# Binder replacements against acyl-coenzyme A thioesterase 13

The target was acyl-coenzyme A thioesterase 13 from Panpulmonata.

Target sequence: MAARAGGRLTFDALKKFVADRAKSPGYESIFDQLKVVSGGDGNCSCELVVSPKMLNDFGTLHGGVTASLVDAVSTYALTTTGSGRPGSSVDLNISYLRPVKVNEVITISARTLSCGRTIAFSCVDITKTNTGQLVAQGRHSKFVGEPKTSGSSTSS

Starting minibinder: LPDWIQDVIDDTLSMFVFPDEYDARVYEYEEDGKTYYEIQIYLKDGSDEVVYTSDYDEDGNQVYD

Modelled complex:
């Protein structure tokens, strides 16, 4: 039987999933302008217009925001394949290649490289949307192991 | 239904920012003499559109391609 898709969000559900995260209080609101442009089969691409709140003291995209985008968008991609579990981060590695200025548009393209039962590996390219110039590359490994029972009250 | 199914449903719903907008339903099926469960998460907006599925064997291990 090959009908099992695995745990994964549909594309419309993924768009809602991402949009809703911007409505939560706190840090996730930094993504209020993040738009999902494609997704599924372990992939997710988003676009973002860089706003003033995302800048470092030099007026370019803050490296912490870049790292947060790698983290978030690779997690979105992961929800579309394999177990579909968003998991928790084990390792996040970012190479920073080019600055981005306010009002520039970037594309964040995540791809799930492998999703085992315990660990998933992803890569992310961030590019300037208009030119395709590479801004940053990331690698993300996540624990995606199955949840354990958390104190079942049932007998044997 | 096995006791672990509710734990899986609760964990799955925790991935959503607004879990109250979703509900879950479970379908039991057989394949080659073995029992499996499909857990479907759907929107409660009247469409009943399934937004996420996952399948488990009777021991609670997720099965997927």
């Amino acid at each position: 039987m090959a009908a099992r898709a695995g745990g994964r969000l549909t594309f419309d559900a993924l768009k809602k999933f991402v949009a809703d995260r911007a409505k939560s209080p706190g840090y996730e609101s930094i993504f209020d302008q993040l738009k999902v442009v494609s997704g599924g089969d372990g992939n997710c691409s988003c676009e973002l217009v860089v706003s003033p709140k995302m800048l470092n003291d030099f007026g370019t995209l803050h490296g912490g925001v870049t790292a947060s985008l790698v983290d978030a968008v690779s997690t979105y991609a992961l929800t579309t394949t394999g177990s579909g579990r968003p998991g928790s981060s084990v390792d996040l590695n970012i190479s920073y290649l080019r600055p981005v200025k306010v009002n520039e548009v970037i594309t964040i393209s995540a791809r799930t490289l492998s999703c085992g039962r315990t660990i998933a590996f992803s890569c992310v390219d961030i590019t300037k949307t208009n030119t395709g110039q590479l801004v940053a590359q990331g690698r993300h490994s996540k624990f995606v192991g199955e949840p354990k029972t958390s104190g079942s009250s049932t007998s044997s | 239904l096995p006791d672990w199914i509710q734990d899986v449903i609760d964990d799955t719903l925790s991935m959503f920012v607004f879990p109250d907008e979703y509900d879950a339903r479970v379908y039991e099926y057989e394949e080659d003499g073995k029992t499996y469960y499909e857990i479907q998460i759907y929107l409660k907006d009247g469409s009943d559109e399934v937004v996420y599925t996952s399948d488990y064997d009777e021991d609670g291990n997720q099965v997927y391609d």

Every structure and outcome here was computed, and none was measured.

## Round 1: Val51Ala and Tyr64Phe

With Val51Ala and Tyr64Phe, the binder was predicted to bind more tightly than the starting design and became the baseline, the best design so far. In the third strand, Ala51 kept the backbone hydrogen bond to target Thr10 but lost contact with Ala13. Loop residue 64, now without its hydroxyl, stayed against target Gly82 and Ser83 and exchanged Gly6 for Arg117. Neither replacement could be credited alone.

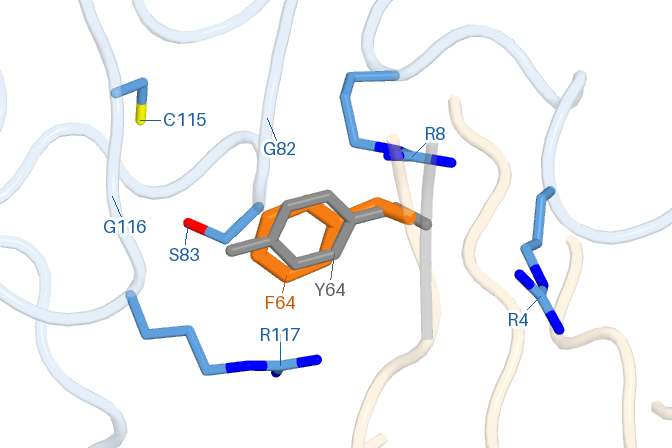
Tyr64Phe near target Gly82, Ser83 and Arg117, with the old side chain gray, the new one orange and target residues blue. Here and below, any dashes link polar atoms that lie close in one sampled model; the text goes by what most predictions agree on, which may be fewer bonds.

## Round 2: Thr53Ile

Thr53Ile was predicted to bind more weakly than the baseline. Strand residue 53 stayed paired with the backbone of target Arg8, but lost another hydrogen bond to Arg8 and its hydroxyl's bond to the Gly7 backbone. Isoleucine has no hydroxyl, which probably mattered in this arrangement.

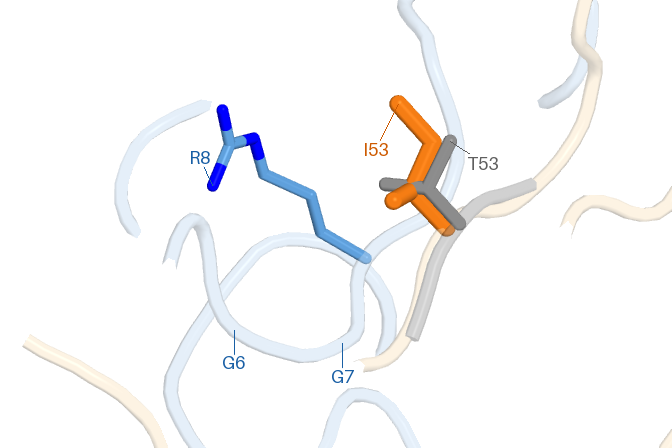
Thr53Ile beside target Gly6, Gly7 and Arg8.

## Round 3: Asp55Tyr

Asp55Tyr gave a design predicted to bind more weakly. The aspartate, in the third strand, had only grazed target Arg4, whereas the ring lay against Arg4 and Ala5. Binder Thr53 lost a backbone hydrogen bond to target Arg8, which may have offset the added packing.

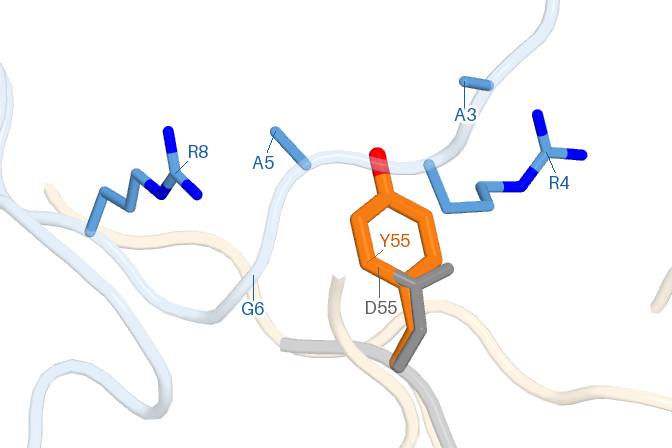
Asp55Tyr beside target Arg4 and Ala5.

## Round 4: Asp7Phe and Met15Gln

Together, Asp7Phe and Met15Gln were predicted to bind far more weakly, leaving no reliable placement. Both lay in the first helix. Asp7 had merely brushed target Thr149 and Ser150, while Met15 had nestled among Leu9, Phe17, Thr79 and Pro86. A polar amide in that largely hydrophobic patch was the likelier cause, though it was not tested separately.

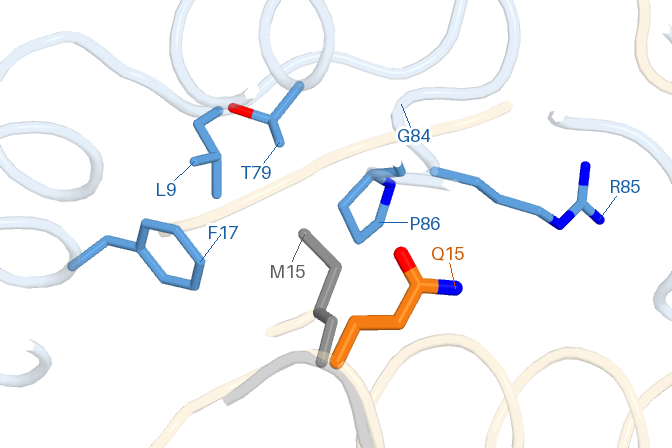
Met15Gln among target Leu9, Phe17, Thr79 and Pro86.

## Round 5: Asp11Thr and Tyr29Arg

The variant carrying Asp11Thr and Tyr29Arg was predicted to bind much more weakly and could not be docked with confidence. Helix residue Asp11 had been marginally in touch with target Pro147, and strand residue Tyr29 with target Met1. Such faint contacts did not explain the loss.

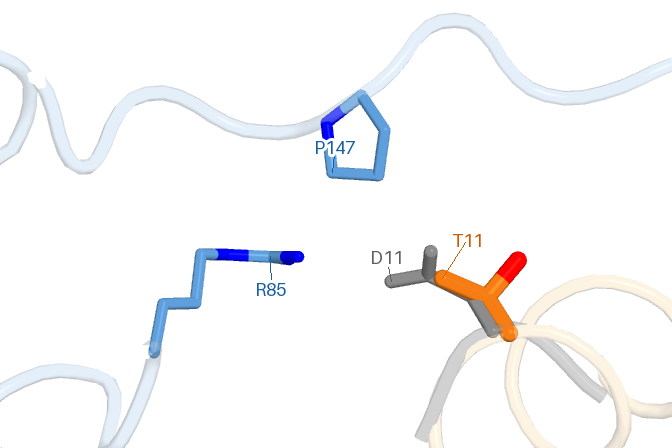
Asp11Thr near target Arg85 and Pro147, with the variant laid onto the earlier design's pose.

## Round 6: Val17Thr

Val17Thr was predicted to bind more tightly and was carried forward. In the loop after the first helix, valine had touched target Asp20 and Arg21, while threonine touched only Asp20. A similarly shaped but more polar side chain may have suited these charged neighbours, although no new hydrogen bond appeared.

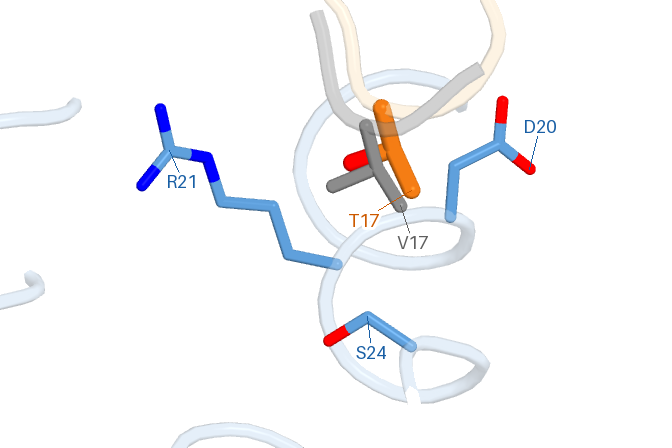
Val17Thr beside target Asp20, Arg21 and Ser24.

## Round 7: Ser54Tyr

With Ser54Tyr, the design was predicted to bind more weakly. This strand serine had no lasting target contact, and tyrosine only skimmed target Gly6 and Gly7. Binder Tyr52 gained a hydrogen bond to the target Gly84 backbone, but binder Thr53 lost its pairing with target Arg8, suggesting that the bulky ring disturbed the strand.

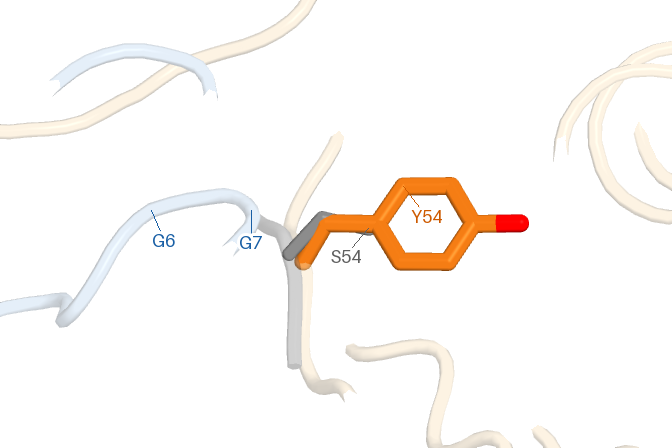
Ser54Tyr near target Gly6 and Gly7.

## Round 8: Gln62Thr

The Gln62Thr variant was predicted to bind more weakly. Glutamine, in the final loop, had rested against target Ser83 and hydrogen-bonded to its backbone, to Arg85 and, through its own backbone, to Arg117. Threonine bonded only to target Glu146 and was probably too short to sustain that network.

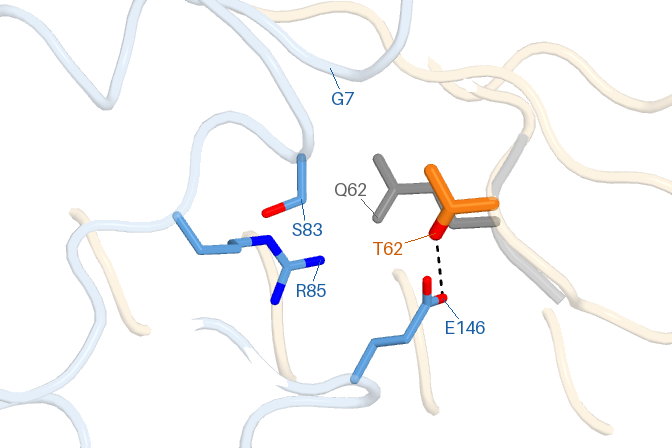
Gln62Thr near target Ser83, Arg85 and Glu146.

## Round 9: Phe16Ile

Phe16Ile was predicted to bind far more weakly, with no dependable binding geometry. The loop phenylalanine had pressed against target Leu9 and Phe17. Isoleucine is also hydrophobic, so the ring's reach and flat face seemed to matter.

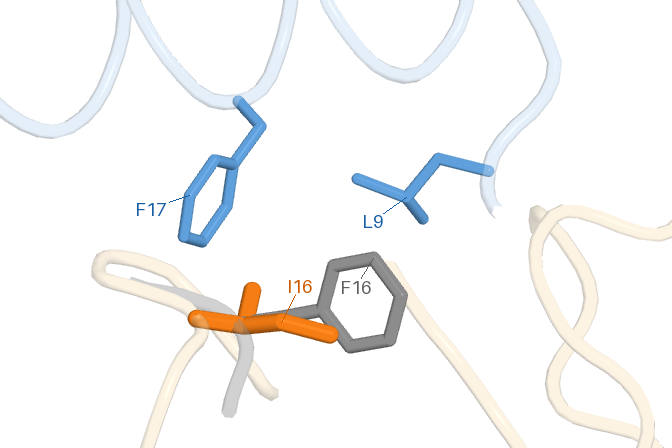
Phe16Ile beside target Leu9 and Phe17.

## Round 10: Phe16Met and Tyr22Ser

Combining Phe16Met with Tyr22Ser gave a binder predicted to bind much more weakly, its position left uncertain. The ring against target Leu9 and Phe17 was again removed, along with a first-strand tyrosine that lightly touched target Lys16 and Asp20. This fitted a need for an aromatic residue 16, but Ser22 could have contributed.

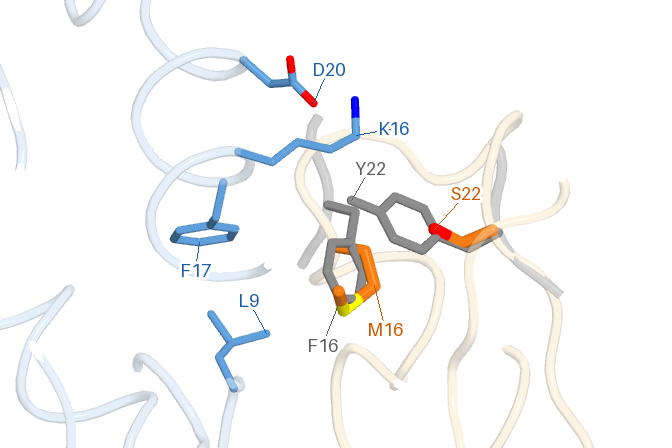
Phe16Met and Tyr22Ser near target Leu9, Lys16, Phe17 and Asp20, with the variant laid onto the earlier design's pose.

## Round 11: Thr17Gly

After Thr17Gly, the binder was predicted to bind far more weakly, and no convincing complex emerged. Glycine removed the side chain that met target Asp20. It may also have loosened the loop holding binder Phe16 and Phe18, which branched valine or threonine would restrain.

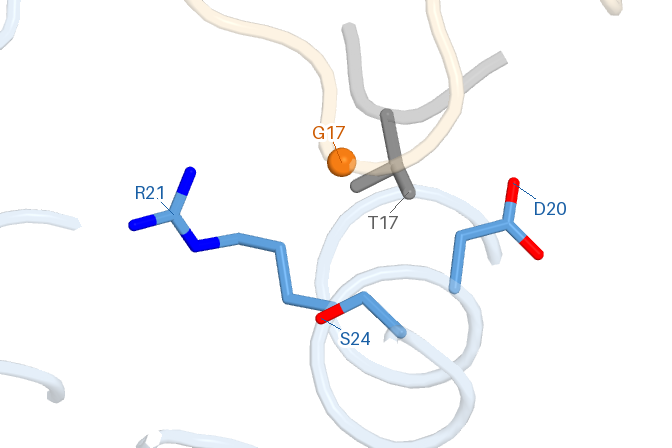
Thr17Gly beside target Asp20, Arg21 and Ser24.

## Round 12: Tyr52Phe and Asp55Tyr

Tyr52Phe with Asp55Tyr was predicted to bind more tightly, and both entered the baseline. Strand residue 52 gave up its hydrogen bond to the target Ser83 backbone, kept Arg8 and Leu9, and added contacts with Gly7 and Gly84. Tyr55 lay against target Arg4 and Ala5, while binder Val63 gained contact with Ala5 and backbone pairing with Gly6. Since Asp55Tyr alone had been unfavorable in round 3, its effect appeared to depend on its surroundings.

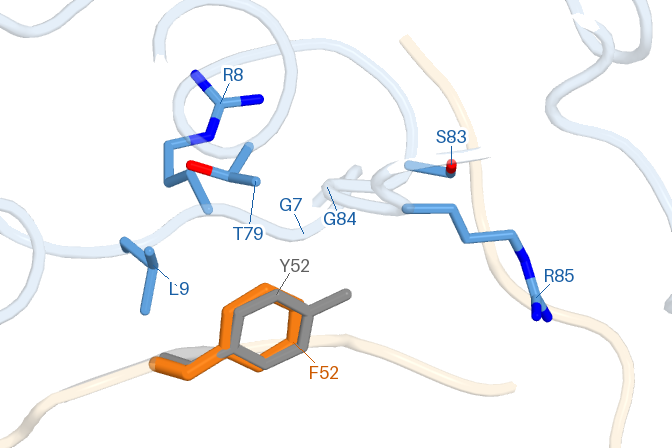
Tyr52Phe among target Gly7, Arg8, Leu9, Ser83 and Gly84.

## Round 13: Phe52Tyr and Phe64Tyr

The pair Phe52Tyr and Phe64Tyr was predicted to bind far more weakly. Tyr52 regained the hydrogen bond to target Ser83, and Tyr64 added Gly82 to its contacts with Ser83 and Arg117. Binder Val63, however, lost target Ala5. The two hydroxyls' effects could not be separated here.

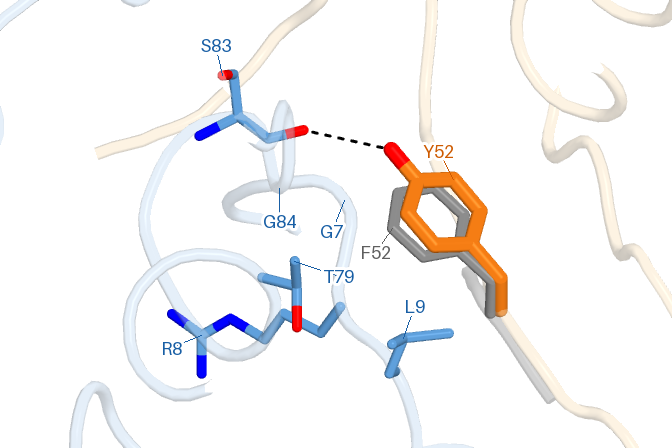
Phe52Tyr among target Gly7, Arg8, Leu9, Ser83 and Gly84.

## Round 14: Phe52Tyr

Phe52Tyr alone was predicted to bind far more weakly, isolating the value of phenylalanine in this baseline. The ring kept its contacts and the hydroxyl bonded to the target Ser83 backbone, but binder Val63 lost both target Ala5 and its pairing with Gly6. Accommodating the hydroxyl may have cost more than its hydrogen bond returned.

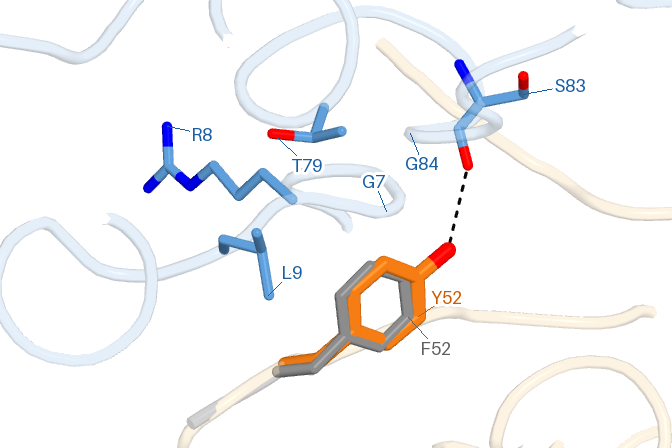
Phe52Tyr beside target Leu9, Ser83 and Gly84.

## Round 15: Phe52Thr

With Phe52Thr, the binder was predicted to bind much more weakly, and it shifted on the target. Threonine retained target Gly7 and Leu9 but not Arg8 or Gly84. Binder residues 11, 12 and 15 found new contacts, while binder Asp11 lost a salt bridge to target Arg85, Tyr29 left target Arg4, and Thr53 lost its pairing with target Arg8. A full ring seemed necessary to fill this site.

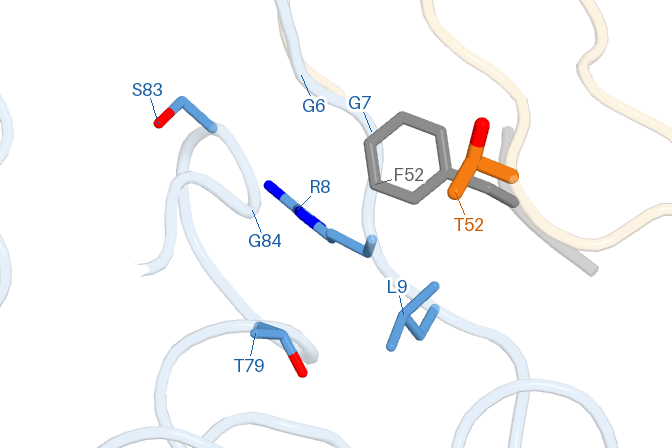
Phe52Thr among target Gly7, Arg8, Leu9 and Gly84.

## Round 16: Ala51Val and Phe64Tyr

Ala51Val plus Phe64Tyr was predicted to bind far more weakly. Val51 recovered contact with target Ala13, and Tyr64 traded target Arg117 for Gly82. Meanwhile, binder Thr53 and Val63 lost their backbone pairing with target Arg8 and Gly6, respectively, and Val63 left Ala5.

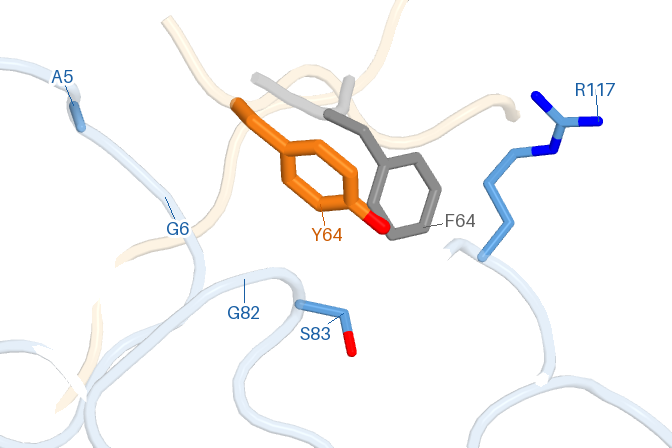
Phe64Tyr near target Gly82, Ser83 and Arg117.

## Round 17: Ala51Val

On its own, Ala51Val was predicted to bind more weakly. Valine kept the bond to target Thr10 and touched Ala13, but binder Thr53 and Val63 lost the same contacts as in round 16. The smaller alanine probably let the strand seat better. The steeper drop in round 16 suggested that Tyr64 had carried an additional cost.

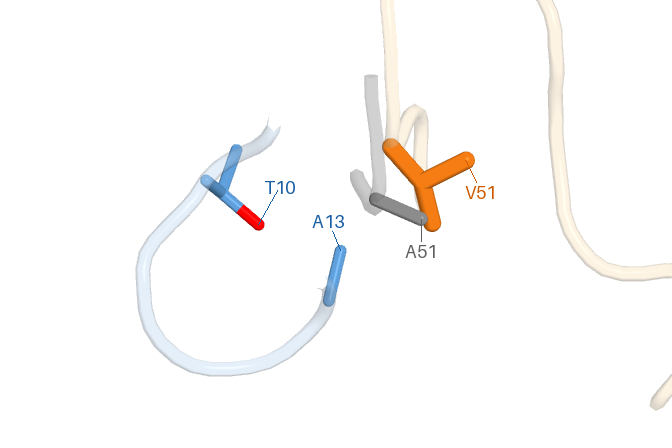
Ala51Val beside target Thr10 and Ala13.

## Round 18: Tyr22Phe and Asp65Glu

Tyr22Phe and Asp65Glu together were predicted to bind far more weakly, without a trustworthy placement. Tyr22 had only fringed target Lys16 and Asp20, and the terminal Asp65 had grazed target Ala5, Gly6 and Arg8. These contacts did not account for so large an effect from two conservative replacements.

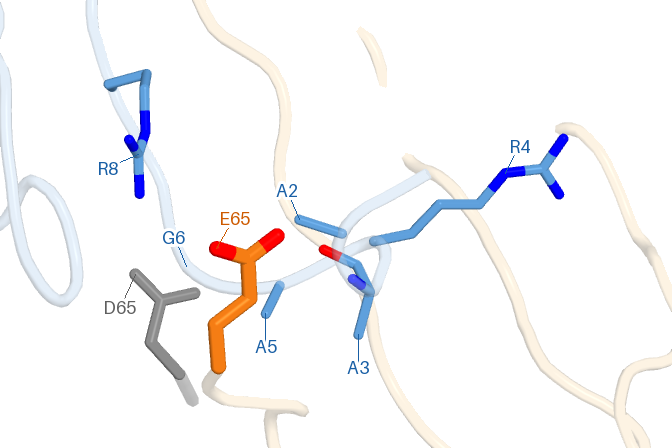
Asp65Glu near target Ala5, Gly6 and Arg8, with the variant laid onto the earlier design's pose.

## Round 19: Thr53Ile

Thr53Ile was predicted to bind more tightly and was kept. Backbone pairing with target Arg8 persisted. Binder Gln62 gained contact with target Gly6 and a hydrogen bond to Arg85, while binder Asp11 lost its salt bridge to Arg85. Unlike in round 2, threonine had no side-chain bond to target Gly7 to lose, which may explain why strand-favoring isoleucine now helped.

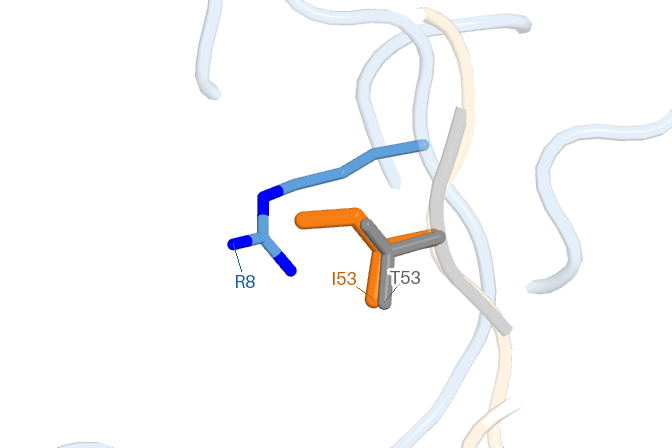
Thr53Ile beside target Arg8.

## The best design and what the target favors

The round 19 design was the best overall. It carried Val17Thr, Val51Ala, Tyr52Phe, Thr53Ile, Asp55Tyr and Tyr64Phe, and was predicted to bind far more tightly than the start, with a confidently modelled interface.

Final sequence: LPDWIQDVIDDTLSMFTFPDEYDARVYEYEEDGKTYYEIQIYLKDGSDEVAFISYYDEDGNQVFD

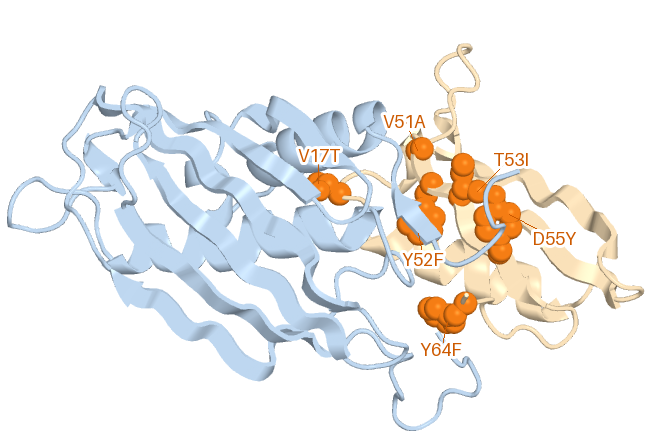
The final complex, with the target pale blue, the binder pale orange and side chains that differ from the start as orange spheres.

The predictions favored hydrophobic cover for target Leu9 and Phe17, supplied by binder Met15 and an aromatic Phe16. Beside them, target Asp20 suited a small, branched, polar residue 17 and also met binder Phe18. Binder Glu21 formed a salt bridge with target Lys16, though it was never varied.

They also favored backbone pairing along target Gly6 to Thr10, through binder residues 51, 53, 55 and 63. This went best with a small Ala51 and a Phe52 ring against target Gly7, Arg8, Leu9 and Gly84. Ile53 and Tyr55 appeared in improved designs only once Phe52 was present. Around target Ser83, the preferred residues were a long, polar Gln62 reaching Arg85 and, less firmly established, Phe64 against Arg117.

The predictions argued against removing the ring at binder position 16 or 52, glycine at 17, valine at 51, tyrosine at 52 or 54, and threonine at 62. Extra side-chain contacts generally did not pay when backbone pairing with the target was lost.